# Redesigning a Two-Helix Interface on a MIP18 Family-Like Domain

The target was a bacterial MIP18 family-like domain-containing protein, and the binder was an 84-residue helical minibinder.

Target sequence: MGIRQQVIEQIRQCFDPEIPVNVYDLGLIYEVKVRKGVVNIEMTFTSESCPSAREIPNDIRSKVCSLDDVSECNFDIVWEPEWHPRMISEDARAELGIDEDAL

Starting binder sequence: GPPPPLSEAEKEALRAELRRYLREEERKFAEILKRLRDPEVREQIRKALERIRRAIARPDITPRTVRAVANRSFIIYNYAKKAL

Co-folded model of the target and the binder:
């Protein structure tokens, strides 16, 4: 398993504090790049006013930096494209009980 | 061509419409809370209510404010219905 995939698996261990779905399946992660042990993550939040805005990146950094080959984890918080429930993975939508017709 | 910018009166009318929409969401969440028994799910609904009420109280409420609240509330409401 390559280092990028290992990073993604760590991100899947990080959860939204209110929605019972990991942040990767929730569609909050727009890009993951790994170069020379430095991880750069482009991500968003479901709201600009979300109180968890600092907590989620800190949780990701802690887990991703636990990997032997990772020395640094940086974030670029973006607001475009605006997050939408259709960005939730198909499996996570089924788990949440979201009807395709309701989107 | 693109529509002209909203006047101050039109902006106020829009804010009133946005708040009216959120008050209907608030009523919907308050009603499902009465029916729910699972303590964890009830807490998710209470937190969603807090966010809806905070958005209603914003003097600078915008369509983006409402979309963010509505999208998140949509997920929480659908998950809560499974617990009925």

The starting binder met the target mainly through its helices 2 and 3. One part of the target's surface was acidic, with Glu18, Glu48, Glu80 and Glu82 facing binder arginines. Nearby lay the small polar residues Thr46, Ser47 and Ser49. Another part was greasy, built from Pro20, Trp83, Pro85, Ile88, Leu96, Ile98, Ala102 and Leu103, and met by Phe74, Ile75 and Tyr79 of the binder.

All structures, contacts and outcomes here were computed, not measured in an experiment. Whether any of these designs really binds is unknown. Each candidate below was built from the reference, meaning the best design up to that point, and compared with it.

## 1. Arg51His, Tyr77Phe and Tyr79Ile

This candidate made three swaps, at 51 on helix 2 and at 77 and 79 on helix 3. It was predicted to bind more tightly, and became the new reference. Arg51 had formed a salt bridge with target Glu18; His51 instead hydrogen-bonded to Ser47 and lay against Ser49. Ile79 kept Tyr79's contacts with Pro20 and Leu96, while residue 77 touched nothing steadily in either form. A smaller polar ring may suit the two serines, but the three swaps were not separated.

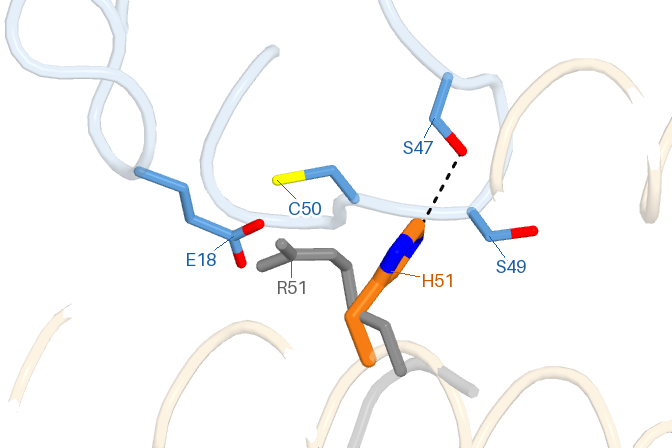
Close-up of Arg51His with target residues Glu18, Ser47, Ser49 and Cys50; the old side chain is gray, the new one orange and the target blue. Dashes in these pictures mark polar contacts in a single prediction; some don't hold up in repeat predictions, and the text doesn't count them.

## 2. Ala68Leu

Here a single swap enlarged a small residue on helix 3. The candidate was predicted to bind more weakly, so the reference stayed. Ala68 had rested on target Ser47, whereas Leu68 shifted to Glu82, an acidic partner that offers little to a greasy side chain. His51 also gave up both serines for a hydrogen bond to Glu18, and Lys47 lost its contact with Glu18. The added bulk probably disturbed a close fit.

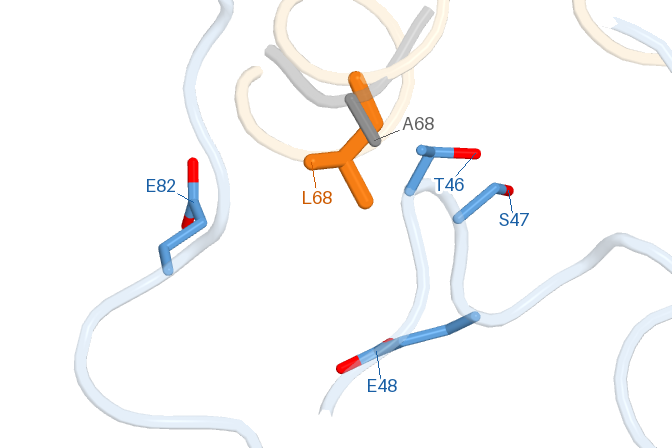
Close-up of Ala68Leu with target residues Thr46, Ser47, Glu48 and Glu82.

## 3. Arg67Gln, Ala68Ile and Phe74Gln

Three helix 3 positions changed together, and the result was predicted to bind more weakly than the reference, which was kept. Arg67 had paired with target Glu82; uncharged Gln67 made no steady contact. Ile68 still touched Ser47. Phe74 had covered Pro85, Ile98, Ala102 and Leu103, but Gln74 held only Pro85. Losing a charge pair and greasy contact both plausibly hurt, though their shares cannot be divided.

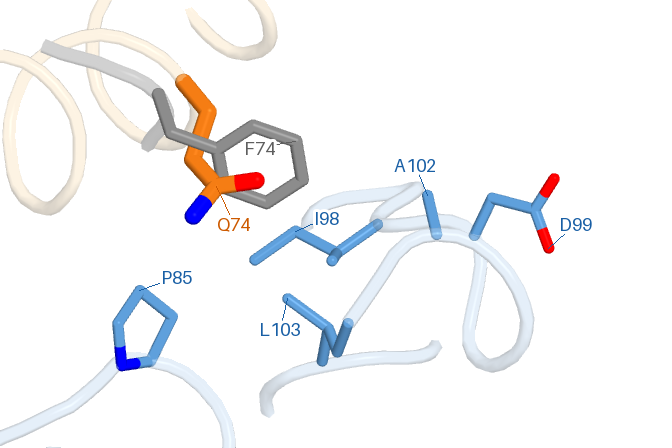
Close-up of Phe74Gln with target residues Pro85, Ile98, Asp99, Ala102 and Leu103.

## 4. Arg72Leu and Ile79Val

Both swaps sat on helix 3. The candidate was predicted to bind far more weakly, leaving the reference in place. In the reference, Arg72 formed a salt bridge with target Glu18 and a hydrogen bond to Thr46, while Ile79 lay on Pro20 and Leu96. The model found no reliable placement for the variant, so there were no new contacts to compare. Leucine cannot replace arginine's charge, which may be part of the reason.

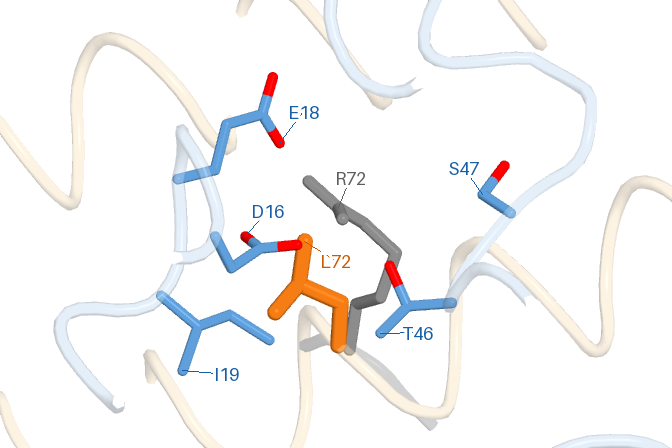
Close-up of Arg72Leu, laid onto the earlier design's pose, with target residues Asp16, Glu18, Ile19, Thr46 and Ser47.

## 5. Gln44Met, Ala68Glu and Ile75Asn

One helix 2 swap and two on helix 3 made up this candidate. It was predicted to bind far more weakly, and the reference did not change. Gln44 had touched target Pro20, Ala68 had rested on Ser47, and Ile75 had filled in against Pro85 and Ile88. Again the model gave no trustworthy placement. Glu68 brought negative charge to an acidic neighborhood and Asn75 put a polar group where a greasy one had been; either could have contributed.

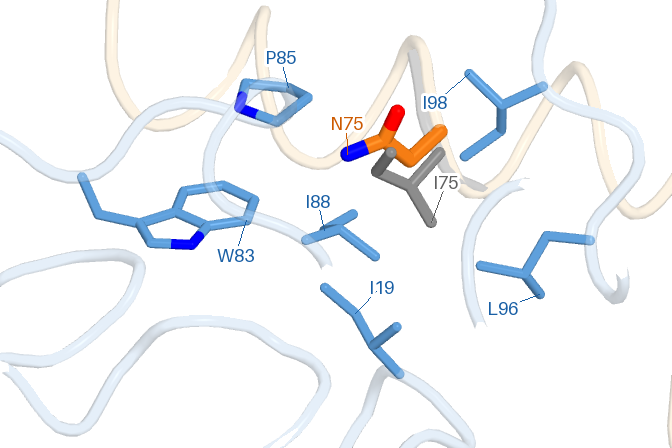
Close-up of Ile75Asn, laid onto the earlier design's pose, with target residues Ile19, Trp83, Pro85, Ile88, Leu96 and Ile98.

## 6. Gln44Leu and Glu50Asp

Two helix 2 positions were altered. This candidate was predicted to bind far more tightly and became the new reference. Leu44 stayed on target Pro20, as Gln44 had, but offered a greasy surface to a greasy partner. Residue 50 had no steady target contact before or after. Elsewhere, Arg54 gained a salt bridge with Glu18. The leucine match is a reasonable partial explanation, but Glu50Asp was never tested apart from it.

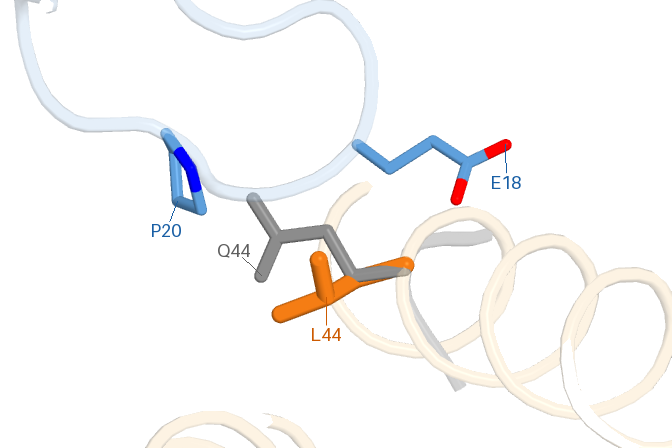
Close-up of Gln44Leu with target residues Glu18 and Pro20.

## 7. Tyr21Leu, Arg64Ser and Arg72His

The swaps fell on helix 1 and at two helix 3 arginines. Predicted binding was far weaker, so the reference held. Arg64 had formed salt bridges with target Glu80 and Glu82 and hydrogen-bonded to the backbone of Trp79; Ser64 reached nothing steadily. His72 touched Glu18 and Ile19 but lost Arg72's salt bridge with Glu18 and hydrogen bond to Thr46. Residue 21 had no steady contact in either form. Loss of positive charge beside an acidic surface is the likeliest explanation.

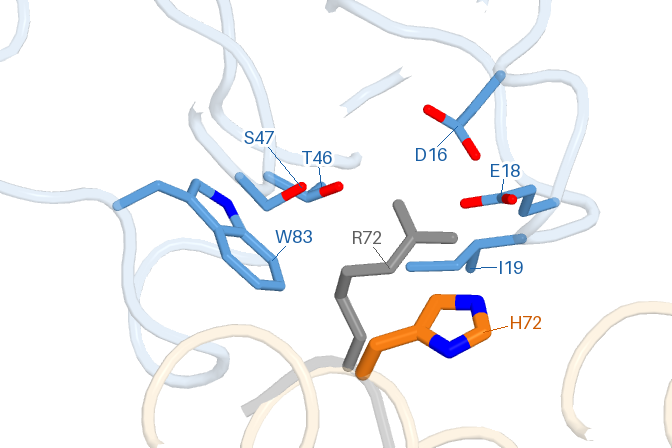
Close-up of Arg72His with target residues Asp16, Glu18, Ile19, Thr46, Ser47 and Trp83.

## 8. Leu44Ile and Arg72Lys

Both swaps were conservative, one on each interface helix. The candidate was nevertheless predicted to bind more weakly, and was set aside. Ile44 remained on target Pro20, and Lys72 kept both the salt bridge with Glu18 and the hydrogen bond to Thr46. The losses lay nearby: Arg54 dropped its salt bridge with Glu18, and His51 kept only a hydrogen bond to Ser49. The contacts do not show which swap caused this.

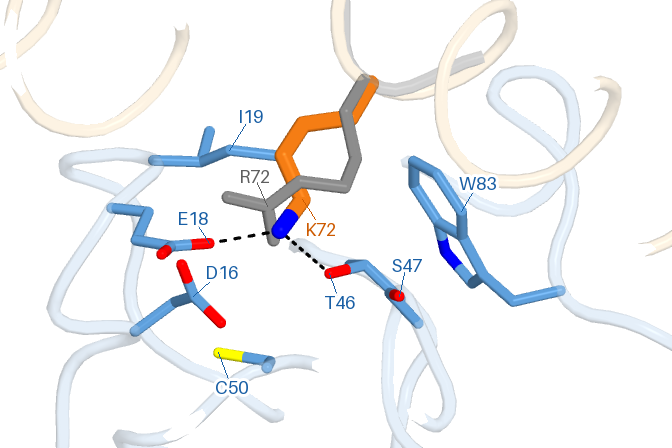
Close-up of Arg72Lys with target residues Asp16, Glu18, Ile19, Thr46, Ser47, Cys50 and Trp83.

## 9. Ala70Glu

A lone swap on helix 3 replaced a small neutral residue with an acidic one. It was predicted to bind more tightly, and the candidate became the new reference. Neither Ala70 nor Glu70 had a steady target contact. The one recorded shift was at Arg58, whose hydrogen bond moved from Ser49 to the backbone of Glu48. That is too little to explain the gain, so its cause remains open.

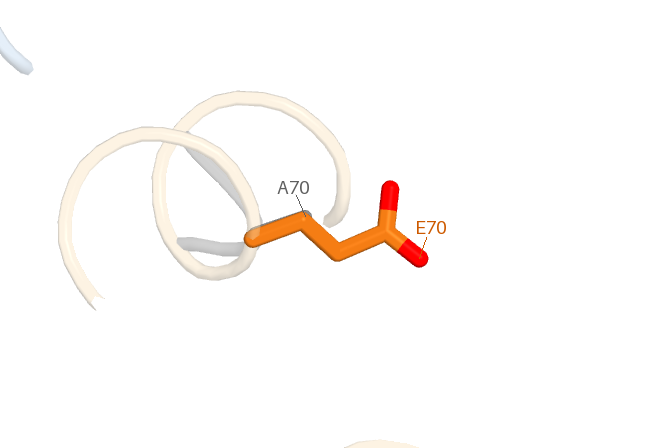
Close-up of Ala70Glu, with no target residue close enough to be drawn.

## 10. Arg58Ile and Arg64Phe

Two arginines, one in a loop and one on helix 3, gave way to greasy residues. This candidate was predicted to bind far more weakly; the reference was retained. Arg58 had paired with target Glu48 and hydrogen-bonded to its backbone, while Ile58 only grazed Ser49. Phe64 lay against Glu48 and Glu82 but lost Arg64's salt bridges with Glu80 and Glu82 and its hydrogen bond at Trp79. Contact without charge was apparently a poor substitute here.

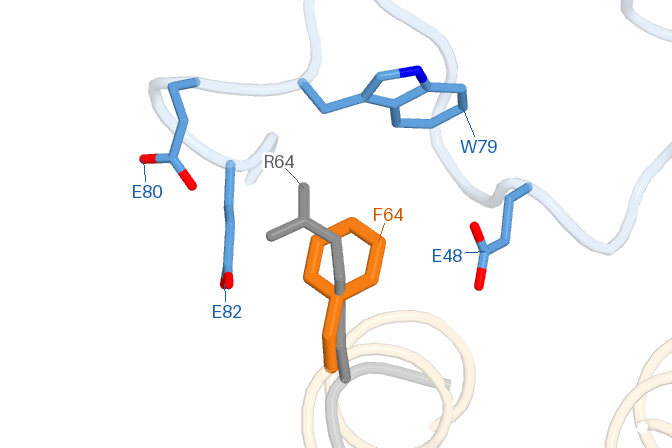
Close-up of Arg64Phe with target residues Glu48, Trp79, Glu80 and Glu82.

## 11. His51Phe

This single swap exchanged one aromatic ring for another on helix 2. Binding was predicted to be far weaker, and the reference remained. Phe51 touched target Ser47 and Cys50 but could not keep His51's hydrogen bond to Ser47, and contact with Ser49 went too. Arg54 lost its hydrogen bond to the backbone of Ser49 and its contact with Pro51. With nothing else altered, the drop belongs to this swap, and the loss of polarity is a likely reason.

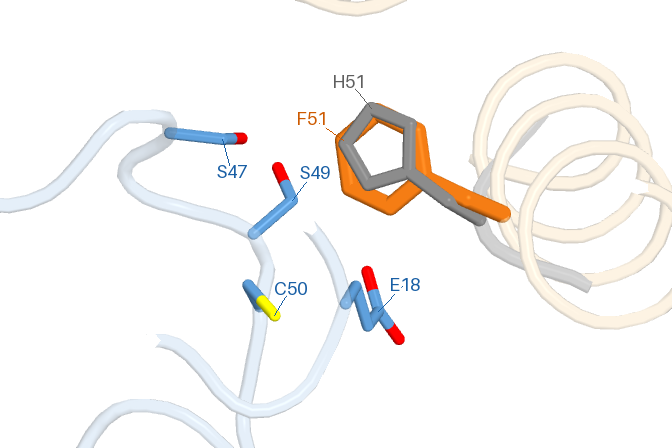
Close-up of His51Phe with target residues Glu18, Ser47, Ser49 and Cys50.

## 12. His51Arg, Arg54Gln and Arg67Phe

Two helix 2 swaps were joined by one on helix 3. The candidate was predicted to bind far more weakly than the reference, which stood. Arg51 formed a salt bridge with target Glu18, but Gln54 lost the one Arg54 had made there, along with its contacts at Ser49 and Pro51. Phe67 likewise gave up Arg67's salt bridge with Glu82. One charge pair was gained and two were lost, which fits the direction of the result.

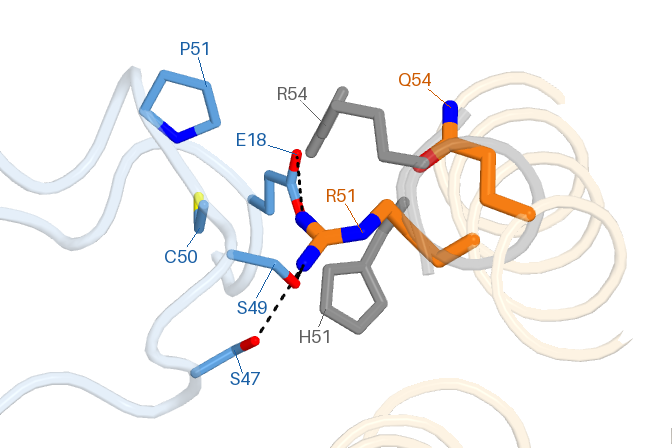
Close-up of His51Arg and Arg54Gln with target residues Glu18, Ser47, Ser49, Cys50 and Pro51.

## 13. His51Gln and Asn78Asp

One swap fell on each interface helix. The outcome was a far weaker predicted interaction, with the reference unchanged. Gln51 merely brushed target Glu18 and left both serines, though it was still polar. Asp78 lost Asn78's hydrogen bond to the backbone of Leu96 and skimmed Gly97 and Ile98. Arg72 gained contacts with Thr46 and Ser47 that evidently did not compensate. Polarity alone did not seem enough at 51, although the paired swap clouds the point.

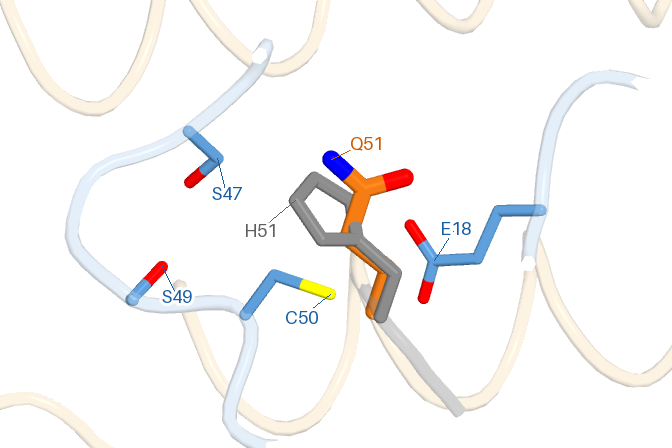
Close-up of His51Gln with target residues Glu18, Ser47, Ser49 and Cys50.

## 14. Leu44Arg, His51Phe and Ala55His

All three swaps were on helix 2. Predicted binding was weaker, and the reference was kept. Arg44 still touched target Pro20 and added a hydrogen bond to the backbone of Glu18. Phe51 barely met Ser47, but His55 hydrogen-bonded to Ser47 and Ser49. The drop was smaller than for His51Phe alone, so the other swaps may have offset part of the damage; which one did so is unclear.

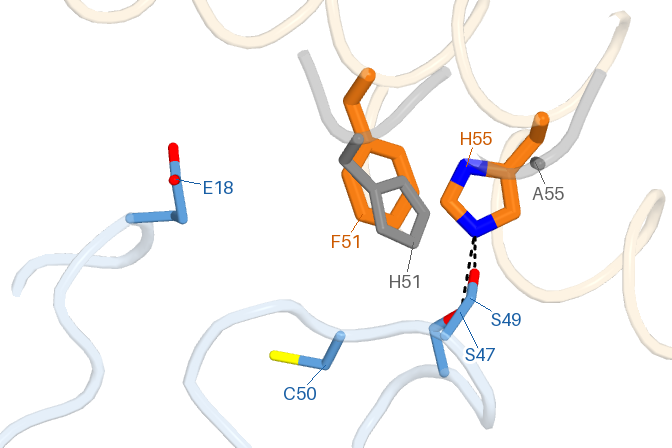
Close-up of His51Phe and Ala55His with target residues Glu18, Ser47, Ser49 and Cys50.

## 15. Arg58Gln and Arg64Met

The same two arginines as in candidate 10 were replaced, this time by a polar and a greasy residue. The candidate was predicted to bind far more weakly and was not carried forward. Gln58 hydrogen-bonded to target Ser49 but lost the charge pair with Glu48. Met64 made only slight contact with Glu82, without Arg64's salt bridges or its hydrogen bond at Trp79. Missing positive charge again fits the result.

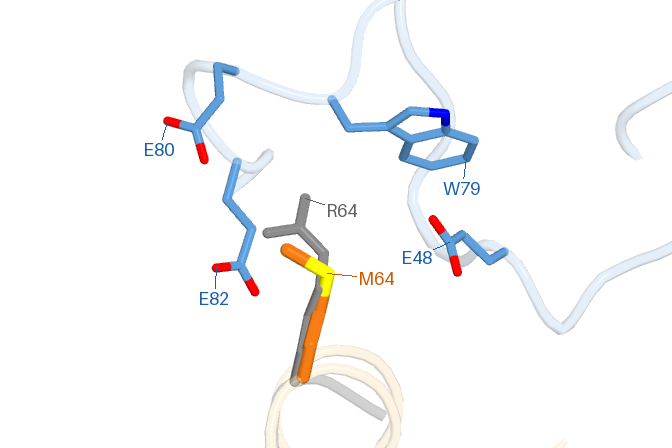
Close-up of Arg64Met with target residues Glu48, Trp79, Glu80 and Glu82.

## 16. Tyr21Leu, His51Phe and Arg64Ser

This candidate spread its swaps over all three helices. It was predicted to bind far more weakly, so the reference was unchanged. Phe51 kept contact with target Ser47 but not the hydrogen bond, and Ser64 only just reached Glu48. Residue 21 again had no steady contact. His51Phe had been harmful alone, and losing Arg64's charge may have added to it.

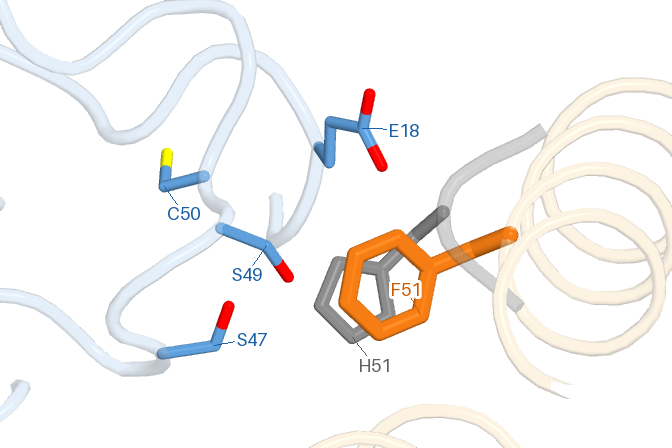
Close-up of His51Phe with target residues Glu18, Ser47, Ser49 and Cys50.

## 17. His51Thr and Arg64Leu

A helix 2 swap was combined with one on helix 3. Far weaker binding was predicted, and the reference stood. Thr51 hydrogen-bonded to target Glu18 but left Ser47 and Ser49, while Leu64 found no steady partner. Arg54 and Arg58 also lost their hydrogen bonds to the backbones of Ser49 and Glu48. The small threonine and uncharged leucine both look poorly suited, but the effects cannot be split.

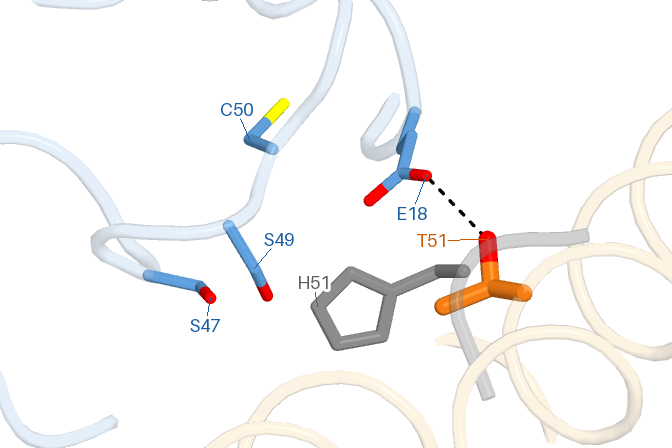
Close-up of His51Thr with target residues Glu18, Ser47, Ser49 and Cys50.

## 18. Arg64Ser and Arg72His

These two helix 3 swaps had appeared earlier alongside Tyr21Leu. Without it, the candidate was still predicted to bind far more weakly than the reference. Ser64 lacked a steady target contact, and His72 touched Ile19 but lost the salt bridge with Glu18 and hydrogen bond to Thr46. The Tyr21 swap was therefore not needed for a large loss. Removing two positive partners from an acidic surface remains the simplest reading.

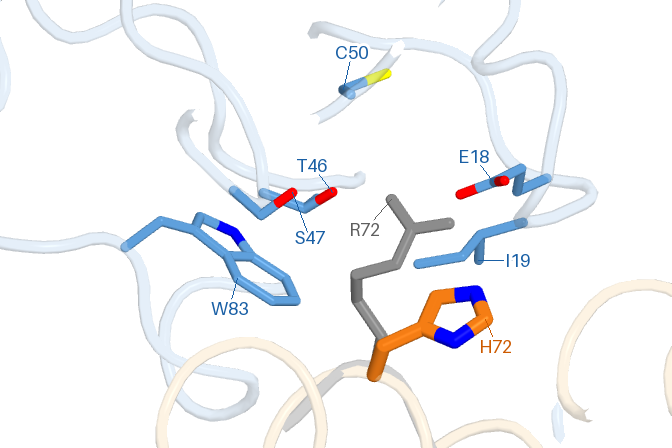
Close-up of Arg72His with target residues Glu18, Ile19, Thr46, Ser47, Cys50 and Trp83.

## The final design and what this target wants

The best design overall was candidate 9, predicted to bind far more tightly than the starting binder.

Final binder sequence: GPPPPLSEAEKEALRAELRRYLREEERKFAEILKRLRDPEVRELIRKALDHIRRAIARPDITPRTVRAVENRSFIIFNIAKKAL

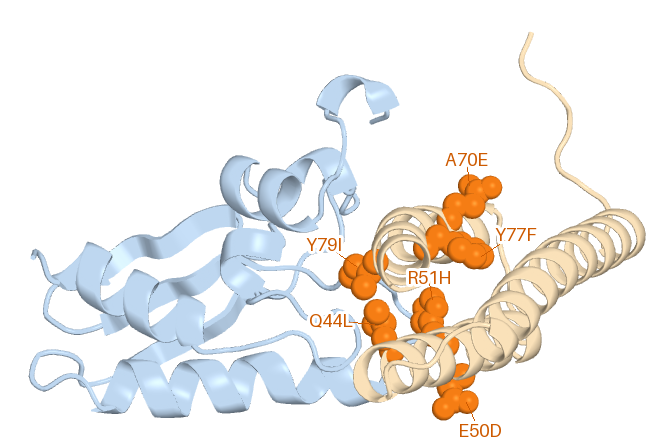
The whole final complex, with the target pale blue, the binder pale orange and side chains that differ from the start shown as orange spheres.

The predictions favor long, positively charged side chains facing the target's glutamates. Arg64 answers Glu80 and Glu82, Arg72 and Arg54 answer Glu18, Arg58 answers Glu48, and Arg67 answers Glu82. Every replacement tried at these positions came in a losing candidate, but always with other swaps, so no single arginine's worth is established. Even lysine at 72 appeared in a weaker design.

At 51, histidine is favored beside Ser47 and Ser49. Phenylalanine failed on its own; arginine, glutamine and threonine failed only in combinations. At 68, a small residue is preferred: leucine alone was worse, and isoleucine and glutamate appeared in losing combinations.

The greasy surface calls for greasy side chains: Leu44 on Pro20, Ile79 on Pro20 and Leu96, Phe74 across Pro85, Ile98, Ala102 and Leu103, and Ile75 on Trp83, Pro85 and Ile88. Polar replacements at 74 and 75 came in weaker candidates, though never alone. Asn78 is worth keeping for its hydrogen bond to the backbone of Leu96, with the same caution.

Glu70 was favored without a contact to explain it, a reminder that contacts do not account for everything. What to avoid, on these predictions, is removing positive charge near the glutamates, placing polar groups on the greasy patch, or crowding position 68.